The target is the bacterial UPF0235 protein H7K38_20030.

Target sequence: MADIVVVTVKPGSRKGPLVETGPDGELTIYVREPAVDGKANAAVTRLLADHLGLPKSRVALVSGATSRQKRFRVT

Starting nanobody, numbered sequentially along the chain: EVQLVESGGGVVQPGGSLRLSCAASGSIFRLYAMYWYRQAAGIERELIARITSTGNTRYVDSVKGRFTISRDNSENTMYLQMNSLRAEDTGLYYCAKQKALGSSSDDVDIWGQGTLVTVSS

Predicted structure:
């Protein structure tokens, strides 16, 4: 069964690249890339894969392409 | 796939202590929030303690000050230290894994088989 990872994304952020874990375990991912033409989504996928210690090929966006809250499948 | 196996249950007298273990399989155990639930006869399972991937803990009021949840990510194991046990703590104790990694939700999707704790005088 593939696992689901939920993240909140802050595109166009000077704080990026950064993955923050909140007190309840929630993930926020800051990227410098703007929310344009999928640039932020690609950067988030790379940062998430690195955070998980997995190859990018095992991490895929499955919902929230135009939303600040995104869901990824990890295989 | 993730599998969870509880151990450490047994029979103790009131006031006694037990330490439960939850052994997890899988390489990303350290990233999940993990949970202890218990189930007394005739009652729905109740959440009693949670530990996040960062080590933050929460407890229901009935166990605060008596139970301590902890985790050892190098051993892929979560623990529940239960002190000052009472008759009402009797039940089947389950560990569970957070359903969606990175969520603030306490929804769970994988359970162990349970370990029985009996507190009787």
């Amino acid at each position: 069964m593939a696992d689901i990872v939920v993240v909140t994304v802050k595109p166009g952020s000077r704080k990026g690249p950064l993955v923050e874990t909140g007190p309840d375990g929630e993930l926020t991912i800051y990227v410098r890339e703007p929310a344009v033409d999928g640039k932020a989504n690609a950067a988030v996928t790379r940062l998430l894969a690195d955070h998980l210690g997995l190859p990018k090929s095992r991490v895929a966006l499955v919902s929230g392409a135009t939303s600040r809250q995104k869901r990824f499948r990890v295989t | 796939e993730v599998q969870l196996v509880e151990s450490g249950g047994g029979v103790v007298q009131p006031g006694g202590s037990l330490r439960l273990s939850c052994a997890a399989s899988g390489s990303i155990f350290r990233l999940y929030a993990m949970y202890w639930y218990r189930q007394a006869a005739g009652i729905e399972r109740e959440l009693i303690a949670r530990i996040t991937s960062t080590g933050n803990t929460r407890y229901v009021d009935s166990v605060k000050g008596r139970f301590t949840i902890s985790r050892d990510n190098s051993e892929n194991t979560m623990y529940l230290q239960m002190n000052s046990l009472r008759a009402e703590d009797t039940g089947l104790y389950y560990c569970a894994k957070q359903k969606a990694l990175g969520s603030s939700s306490d929804d769970v999707d994988i359970w162990g088989q349970g370990t029985l704790v009996t507190v009787s005088s």

Every structure and binding outcome here comes from computation, not from measurement.

What does T54→Y/S103→D do to the starting nanobody, our first reference?

Prediction: Computed binding goes down. In the reference, T54 in CDR2 rests against target T21, while S103 in CDR3 grazes target V6, D24, G25 and E26. The variant has no reliable modelled pose. An aspartate near those acidic residues may be repelled, and tyrosine may be too bulky at 54.

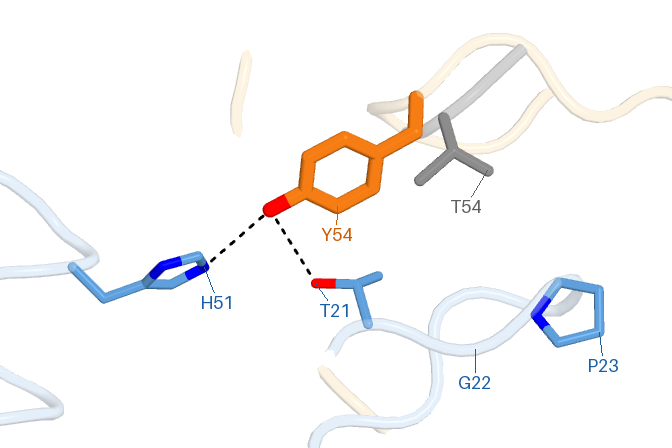
T54→Y near target T21, G22, P23 and H51, with the old side chain gray, the new one orange and target residues blue. Each close-up shows one of several predicted models, with close polar atoms joined by dashes; only those that persist from model to model count as bonds in the text.

How does the charged pair A100→D/G102→R fare?

Prediction: Computed binding stays about level, so the reference stands. Binder D100 makes a salt bridge with target R71. Position 102 trades its backbone hydrogen bond with target L27 for packing against V5, G25 and L27 and a hydrogen bond to the G25 backbone. Binder T54 loses its packing with target T21, so gains and losses may cancel.

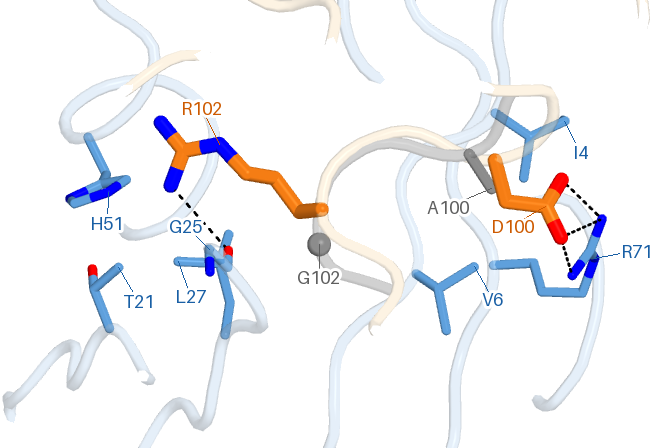
G102→R and A100→D with target residues including V6, G25, L27 and R71.

What happens when two leucines change, in L31→F/L101→G?

Prediction: Computed binding falls, and the complex cannot be placed with confidence. Binder L31 and L101 both lean on target L52 in the reference. L101 also touches target V5 and pairs its backbone with target I4 and V6. Glycine removes that hydrophobic side chain and may loosen the pairing, though the larger F31 could share the blame.

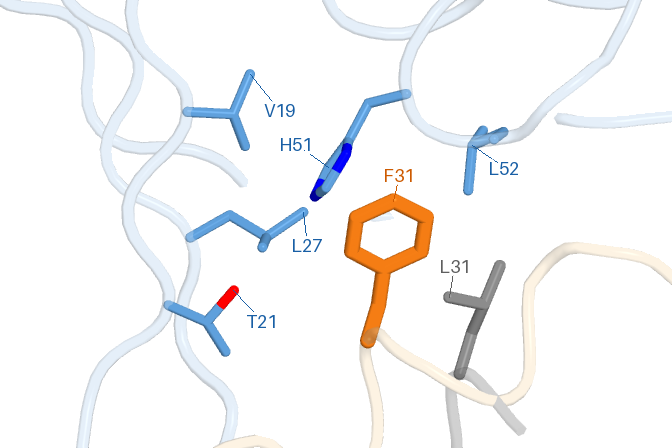
L31→F beside target V19, T21, L27, H51 and L52.

Does T52→S/S104→P make a difference?

Prediction: Computed binding is essentially unchanged, and neither substitution is kept. Binder S52 still sits against target D24 and adds a hydrogen bond to the backbone of target P23. P104 makes no lasting contact where serine brushed target D24 and E26. Binder G102 also loses its backbone bond with target L27, perhaps offsetting the gains.

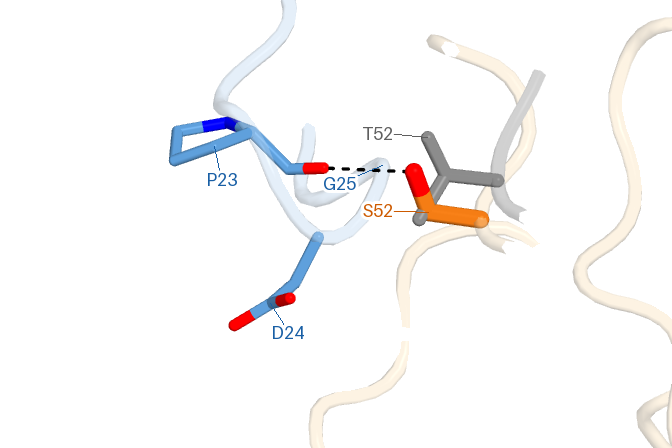
T52→S next to target P23, D24 and G25.

What about R30→K/R58→K/K99→P?

Prediction: This variant lowers computed binding and yields no dependable pose. Binder R30 and K99 only skim the target in the reference, whereas R58 forms a salt bridge with target D24. Lysine keeps the charge but may miss arginine's reach and geometry. Proline could also distort CDR3 just ahead of its backbone pairing.

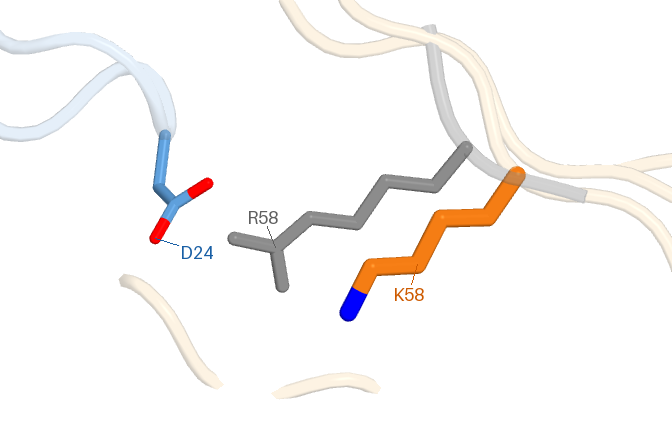
R58→K with target D24.

Where does R30→A/R58→H/L101→Y lead?

Prediction: Computed binding drops. The new contacts are too uncertain to read, but histidine is short and mostly neutral, making it an unlikely stand-in for the salt bridge to target D24. Tyrosine at 101 may also fit poorly where leucine nestles against target V5 and L52.

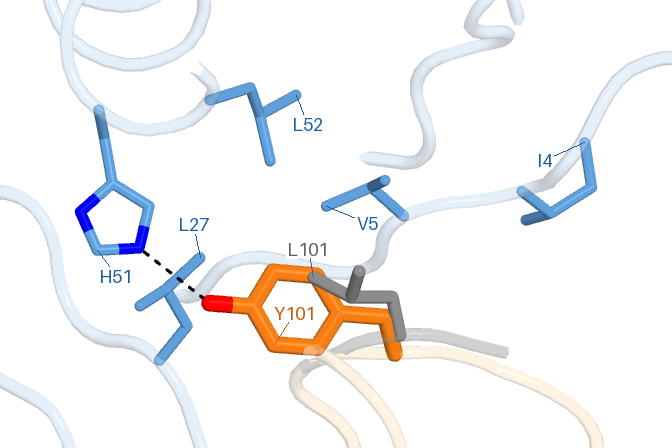
L101→Y among target I4, V5, L27, H51 and L52.

How does T54→H/R58→N/S103→Y compare with the reference?

Prediction: Computed binding goes down, with no trustworthy pose. Asparagine at 58 lacks the charge that pairs with target D24. Meanwhile, rings replace small side chains at 54, beside target T21, and at 103, near target V6. Lost charge, crowding or both could be responsible.

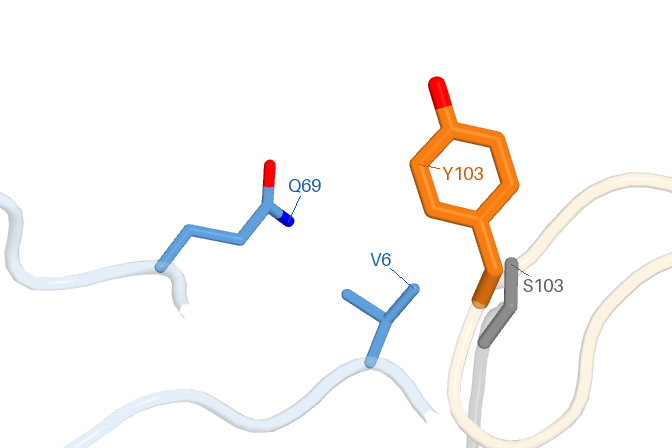
S103→Y near target V6 and Q69.

What follows from R30→H/G102→S?

Prediction: Computed binding declines, and the variant's placement is uncertain. In the reference, binder R30 lightly touches target H51 and L52, while G102 bonds backbone to backbone with target L27. Serine might disturb that arrangement, but the much larger arginine is tolerated alongside A100→D, so size alone is no explanation.

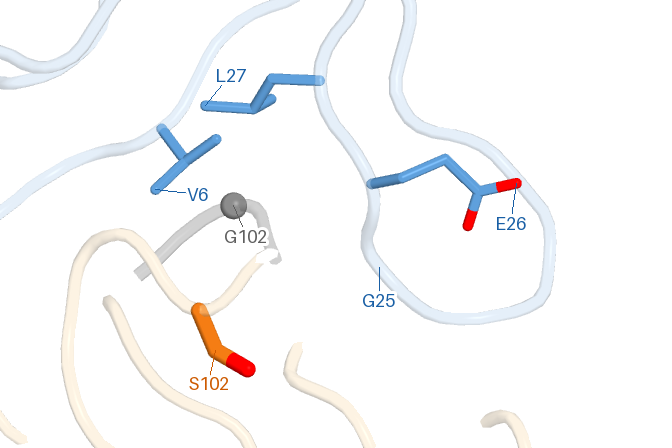
G102→S laid onto the reference pose, with target V6, G25, E26 and L27.

What is the effect of Y32→L/T52→A/N56→R?

Prediction: Computed binding goes up, and this variant becomes the reference. Binder N56 had a hydrogen bond to the backbone of target P23; R56 lies against that proline and forms a salt bridge with target D24. Binder A52 still contacts D24, and T54 shifts from target T21 to P23.

The variant gives up the hydrogen bond from binder Y32 to target D3 and the one from G102 to target L27. Extra positive charge at an acidic loop plausibly outweighs these losses, although the substitutions are not tested separately.

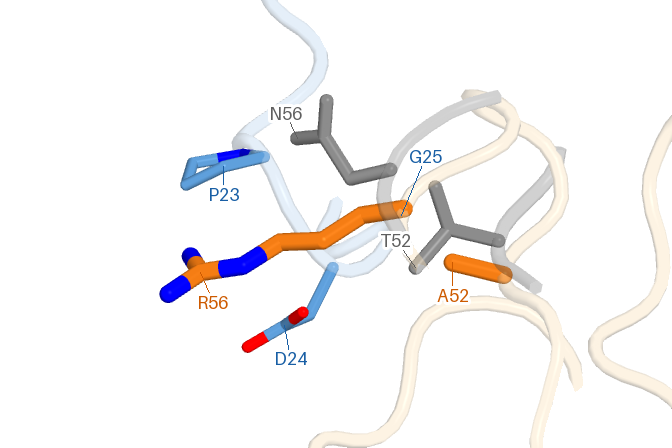
T52→A and N56→R beside target P23, D24 and G25.

On this new background, what does S53→T/R56→K/K97→W do?

Prediction: Computed binding goes down sharply, leaving no credible pose. Lysine may not reproduce the way binder R56 covers target P23 while reaching D24. Binder S53 only grazes target G25 and K97 has no stable contact, so any harm from those substitutions may come through crowding or loop shape.

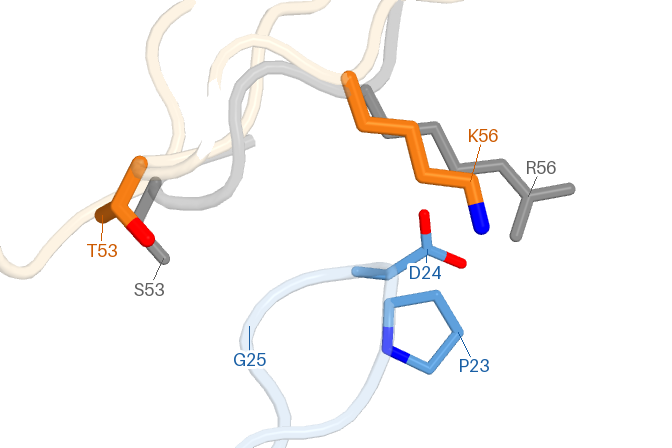
R56→K and S53→T laid onto the reference pose, with target P23, D24 and G25.

What if two aromatics arrive together, as T54→Y/G102→W?

Prediction: There is a large fall in computed binding, and the pose is unresolved. Binder T54 normally rests on target P23 and hydrogen bonds to its backbone, a short-range fit that tyrosine is unlikely to copy. Tryptophan's rigid rings may also be hard to accommodate where G102 skims target V6 and G25 through L27.

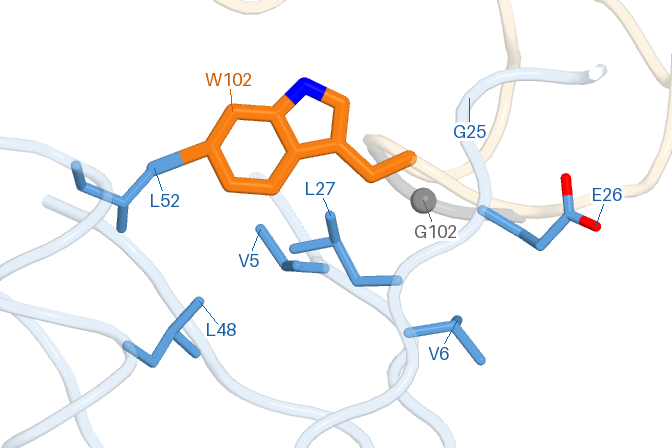
G102→W with target residues including V5, V6, L27, L48 and L52.

How does the design respond to I28→M/S53→R/T54→Q?

Prediction: Computed binding decreases despite new contacts. Binder M28 reaches target D3 and V74, and R53 hydrogen bonds to target H51, both from positions that had little or no contact. Q54, however, loses threonine's hydrogen bond and packing at target P23. That close fit may be worth more than the additions.

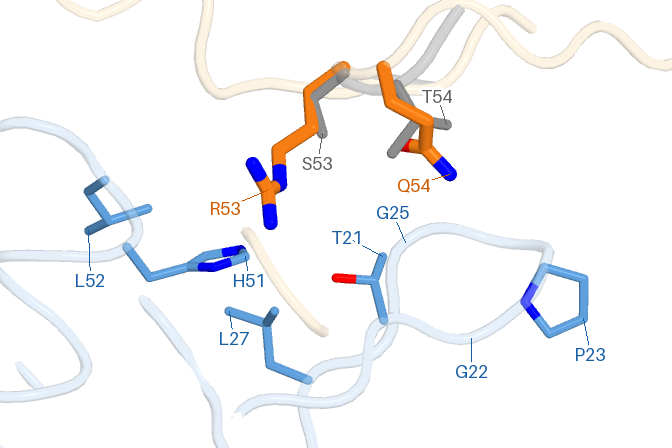
T54→Q and S53→R near target T21, P23, G25 and H51, with the old binder laid onto the new pose.

What comes of A52→T/T54→N/L101→Y?

Prediction: Computed binding moves down, and no pose is convincing. Threonine at 52 sits against target D24 in the starting design, so suspicion falls more on its companions. N54 may disrupt the fit at target P23, and Y101 puts a ring in place of the leucine that lies along target I4, V5 and V6.

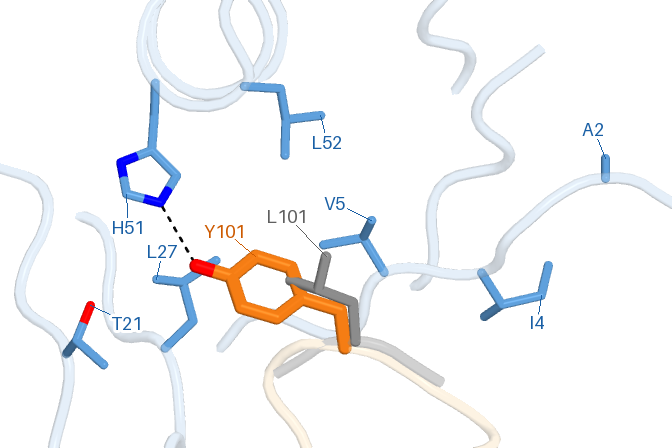
L101→Y with target residues including I4, V5, L27 and L52.

And what of the two tyrosines in I28→Y/A52→Y?

Prediction: Computed binding holds roughly steady, and the reference is retained. Binder Y28 adds a hydrogen bond to target D3 and packs against D3 and V74. Y52 keeps contact with target D24, but binder R50 loses its salt bridge there and R56 comes off target P23. A gain on one side seems to be paid for on the other.

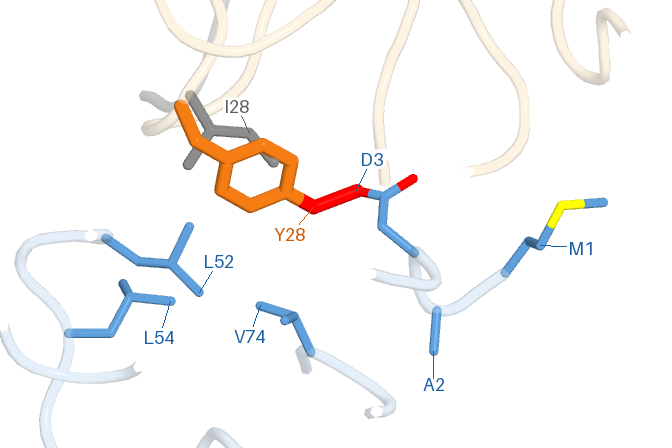
I28→Y near target M1, D3, L52, L54 and V74.

What do the conservative substitutions L31→I/S103→T bring?

Prediction: Computed binding rises, and both are carried into the new reference. Binder I31 keeps leucine's contact with target L52 and adds V5. T103 settles against target V6, which serine only brushed. Nearby, binder G102 regains its backbone bond with target L27, and S104 meets target E26. Both new side chains branch close to the backbone, which may let them fill small gaps along this hydrophobic strand.

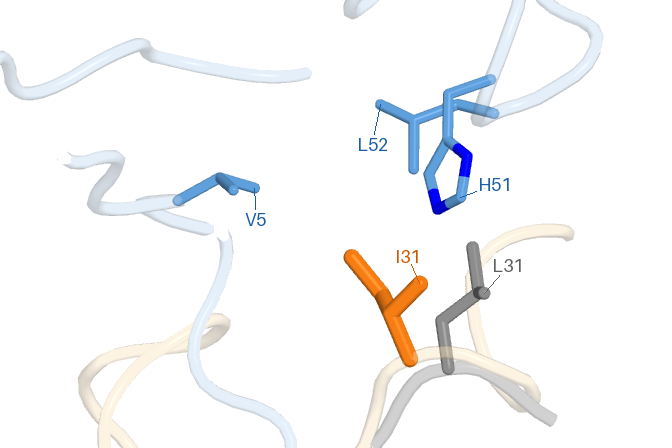
L31→I beside target V5, H51 and L52.

How does L32→Y/A52→V play out?

Prediction: Computed binding goes up by a wide margin, making this the reference. The restored binder Y32 hydrogen bonds to target D3 and packs against it, where leucine made no consistent contact. V52 touches target D24 as alanine did, perhaps more snugly. Binder I28 also gains contact with target L52, and L101 with target D3. Either substitution, or both, could drive the gain.

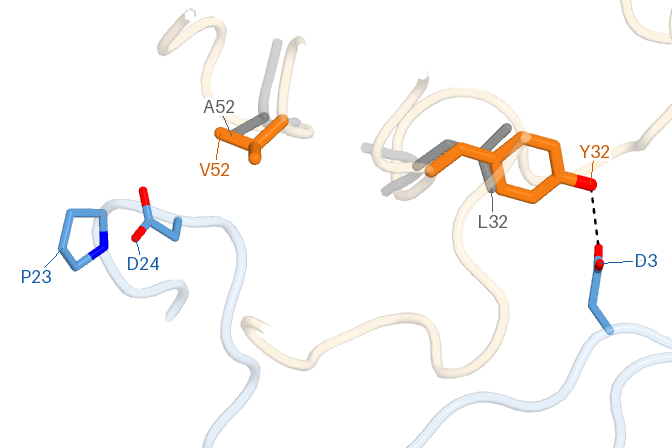
A52→V and L32→Y with target D3, P23 and D24.

What changes with I28→L/S53→N/G102→N?

Prediction: Computed binding drops steeply, so the reference stays. Binder L28 keeps target L54 and V74 but loses D3 and L52, while N53 remains marginal. N102 exchanges glycine's backbone bond with target L27 for a hydrogen bond to G25 and packing against V5 and L27.

Although binder R58 regains its salt bridge with target D24, R30 and T54 lose their hydrogen bonds to the target backbone, and I31 leaves target V5. Losses across all three loops suggest that the whole nanobody sits less well.

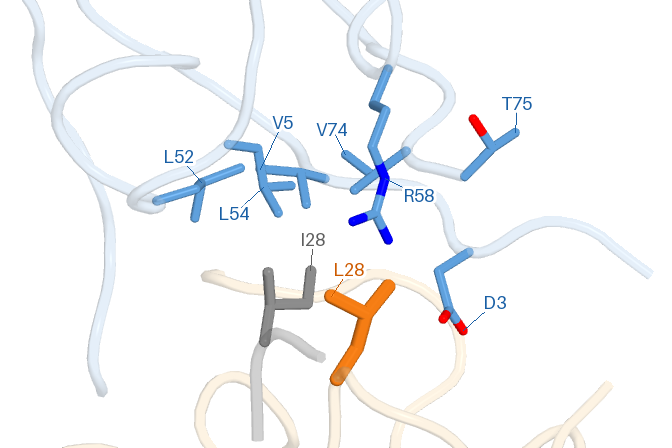
I28→L with target residues including D3, V5, L52, L54 and V74.

The best design overall differs from the start by L31→I/T52→V/N56→R/S103→T, and its computed binding is far higher.

Its sequence: EVQLVESGGGVVQPGGSLRLSCAASGSIFRIYAMYWYRQAAGIERELIARIVSTGRTRYVDSVKGRFTISRDNSENTMYLQMNSLRAEDTGLYYCAKQKALGTSSDDVDIWGQGTLVTVSS

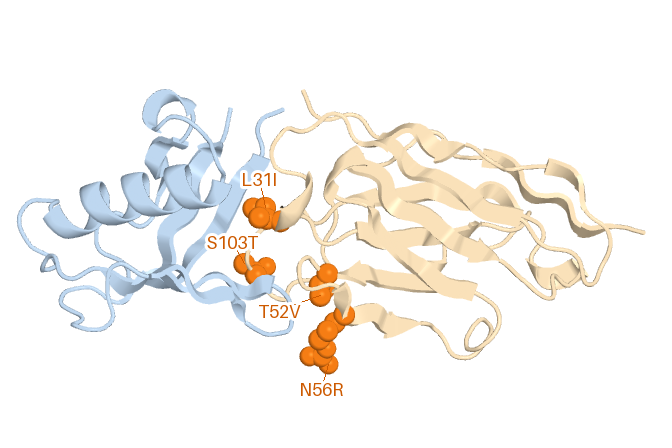
The whole final complex, with the target pale blue, the binder pale orange and side chains that differ from the start as orange spheres.

The predictions favor a binder that lays its CDR3 backbone along target I4 and V6, with leucine at 101 and compact, branched side chains at 31 and 103 against target V5, L52 and V6. Glycine suits 102, where it bonds to the backbone of target L27. In CDR1, I28 covers target L52, L54 and V74, and Y32 supplies a hydrogen bond to target D3. At the target's P23 and D24 loop, they favor binder arginines at 50 and 56, valine at 52 and threonine at 54.

They argue against replacing binder L101, T54 or S53, since computed binding falls in every variant that does so, though always alongside other substitutions. Swapping out an arginine paired with target D24 looks similarly risky, as do most replacements of binder G102. Here, larger side chains that add contacts while displacing existing ones tend to bring no predicted benefit.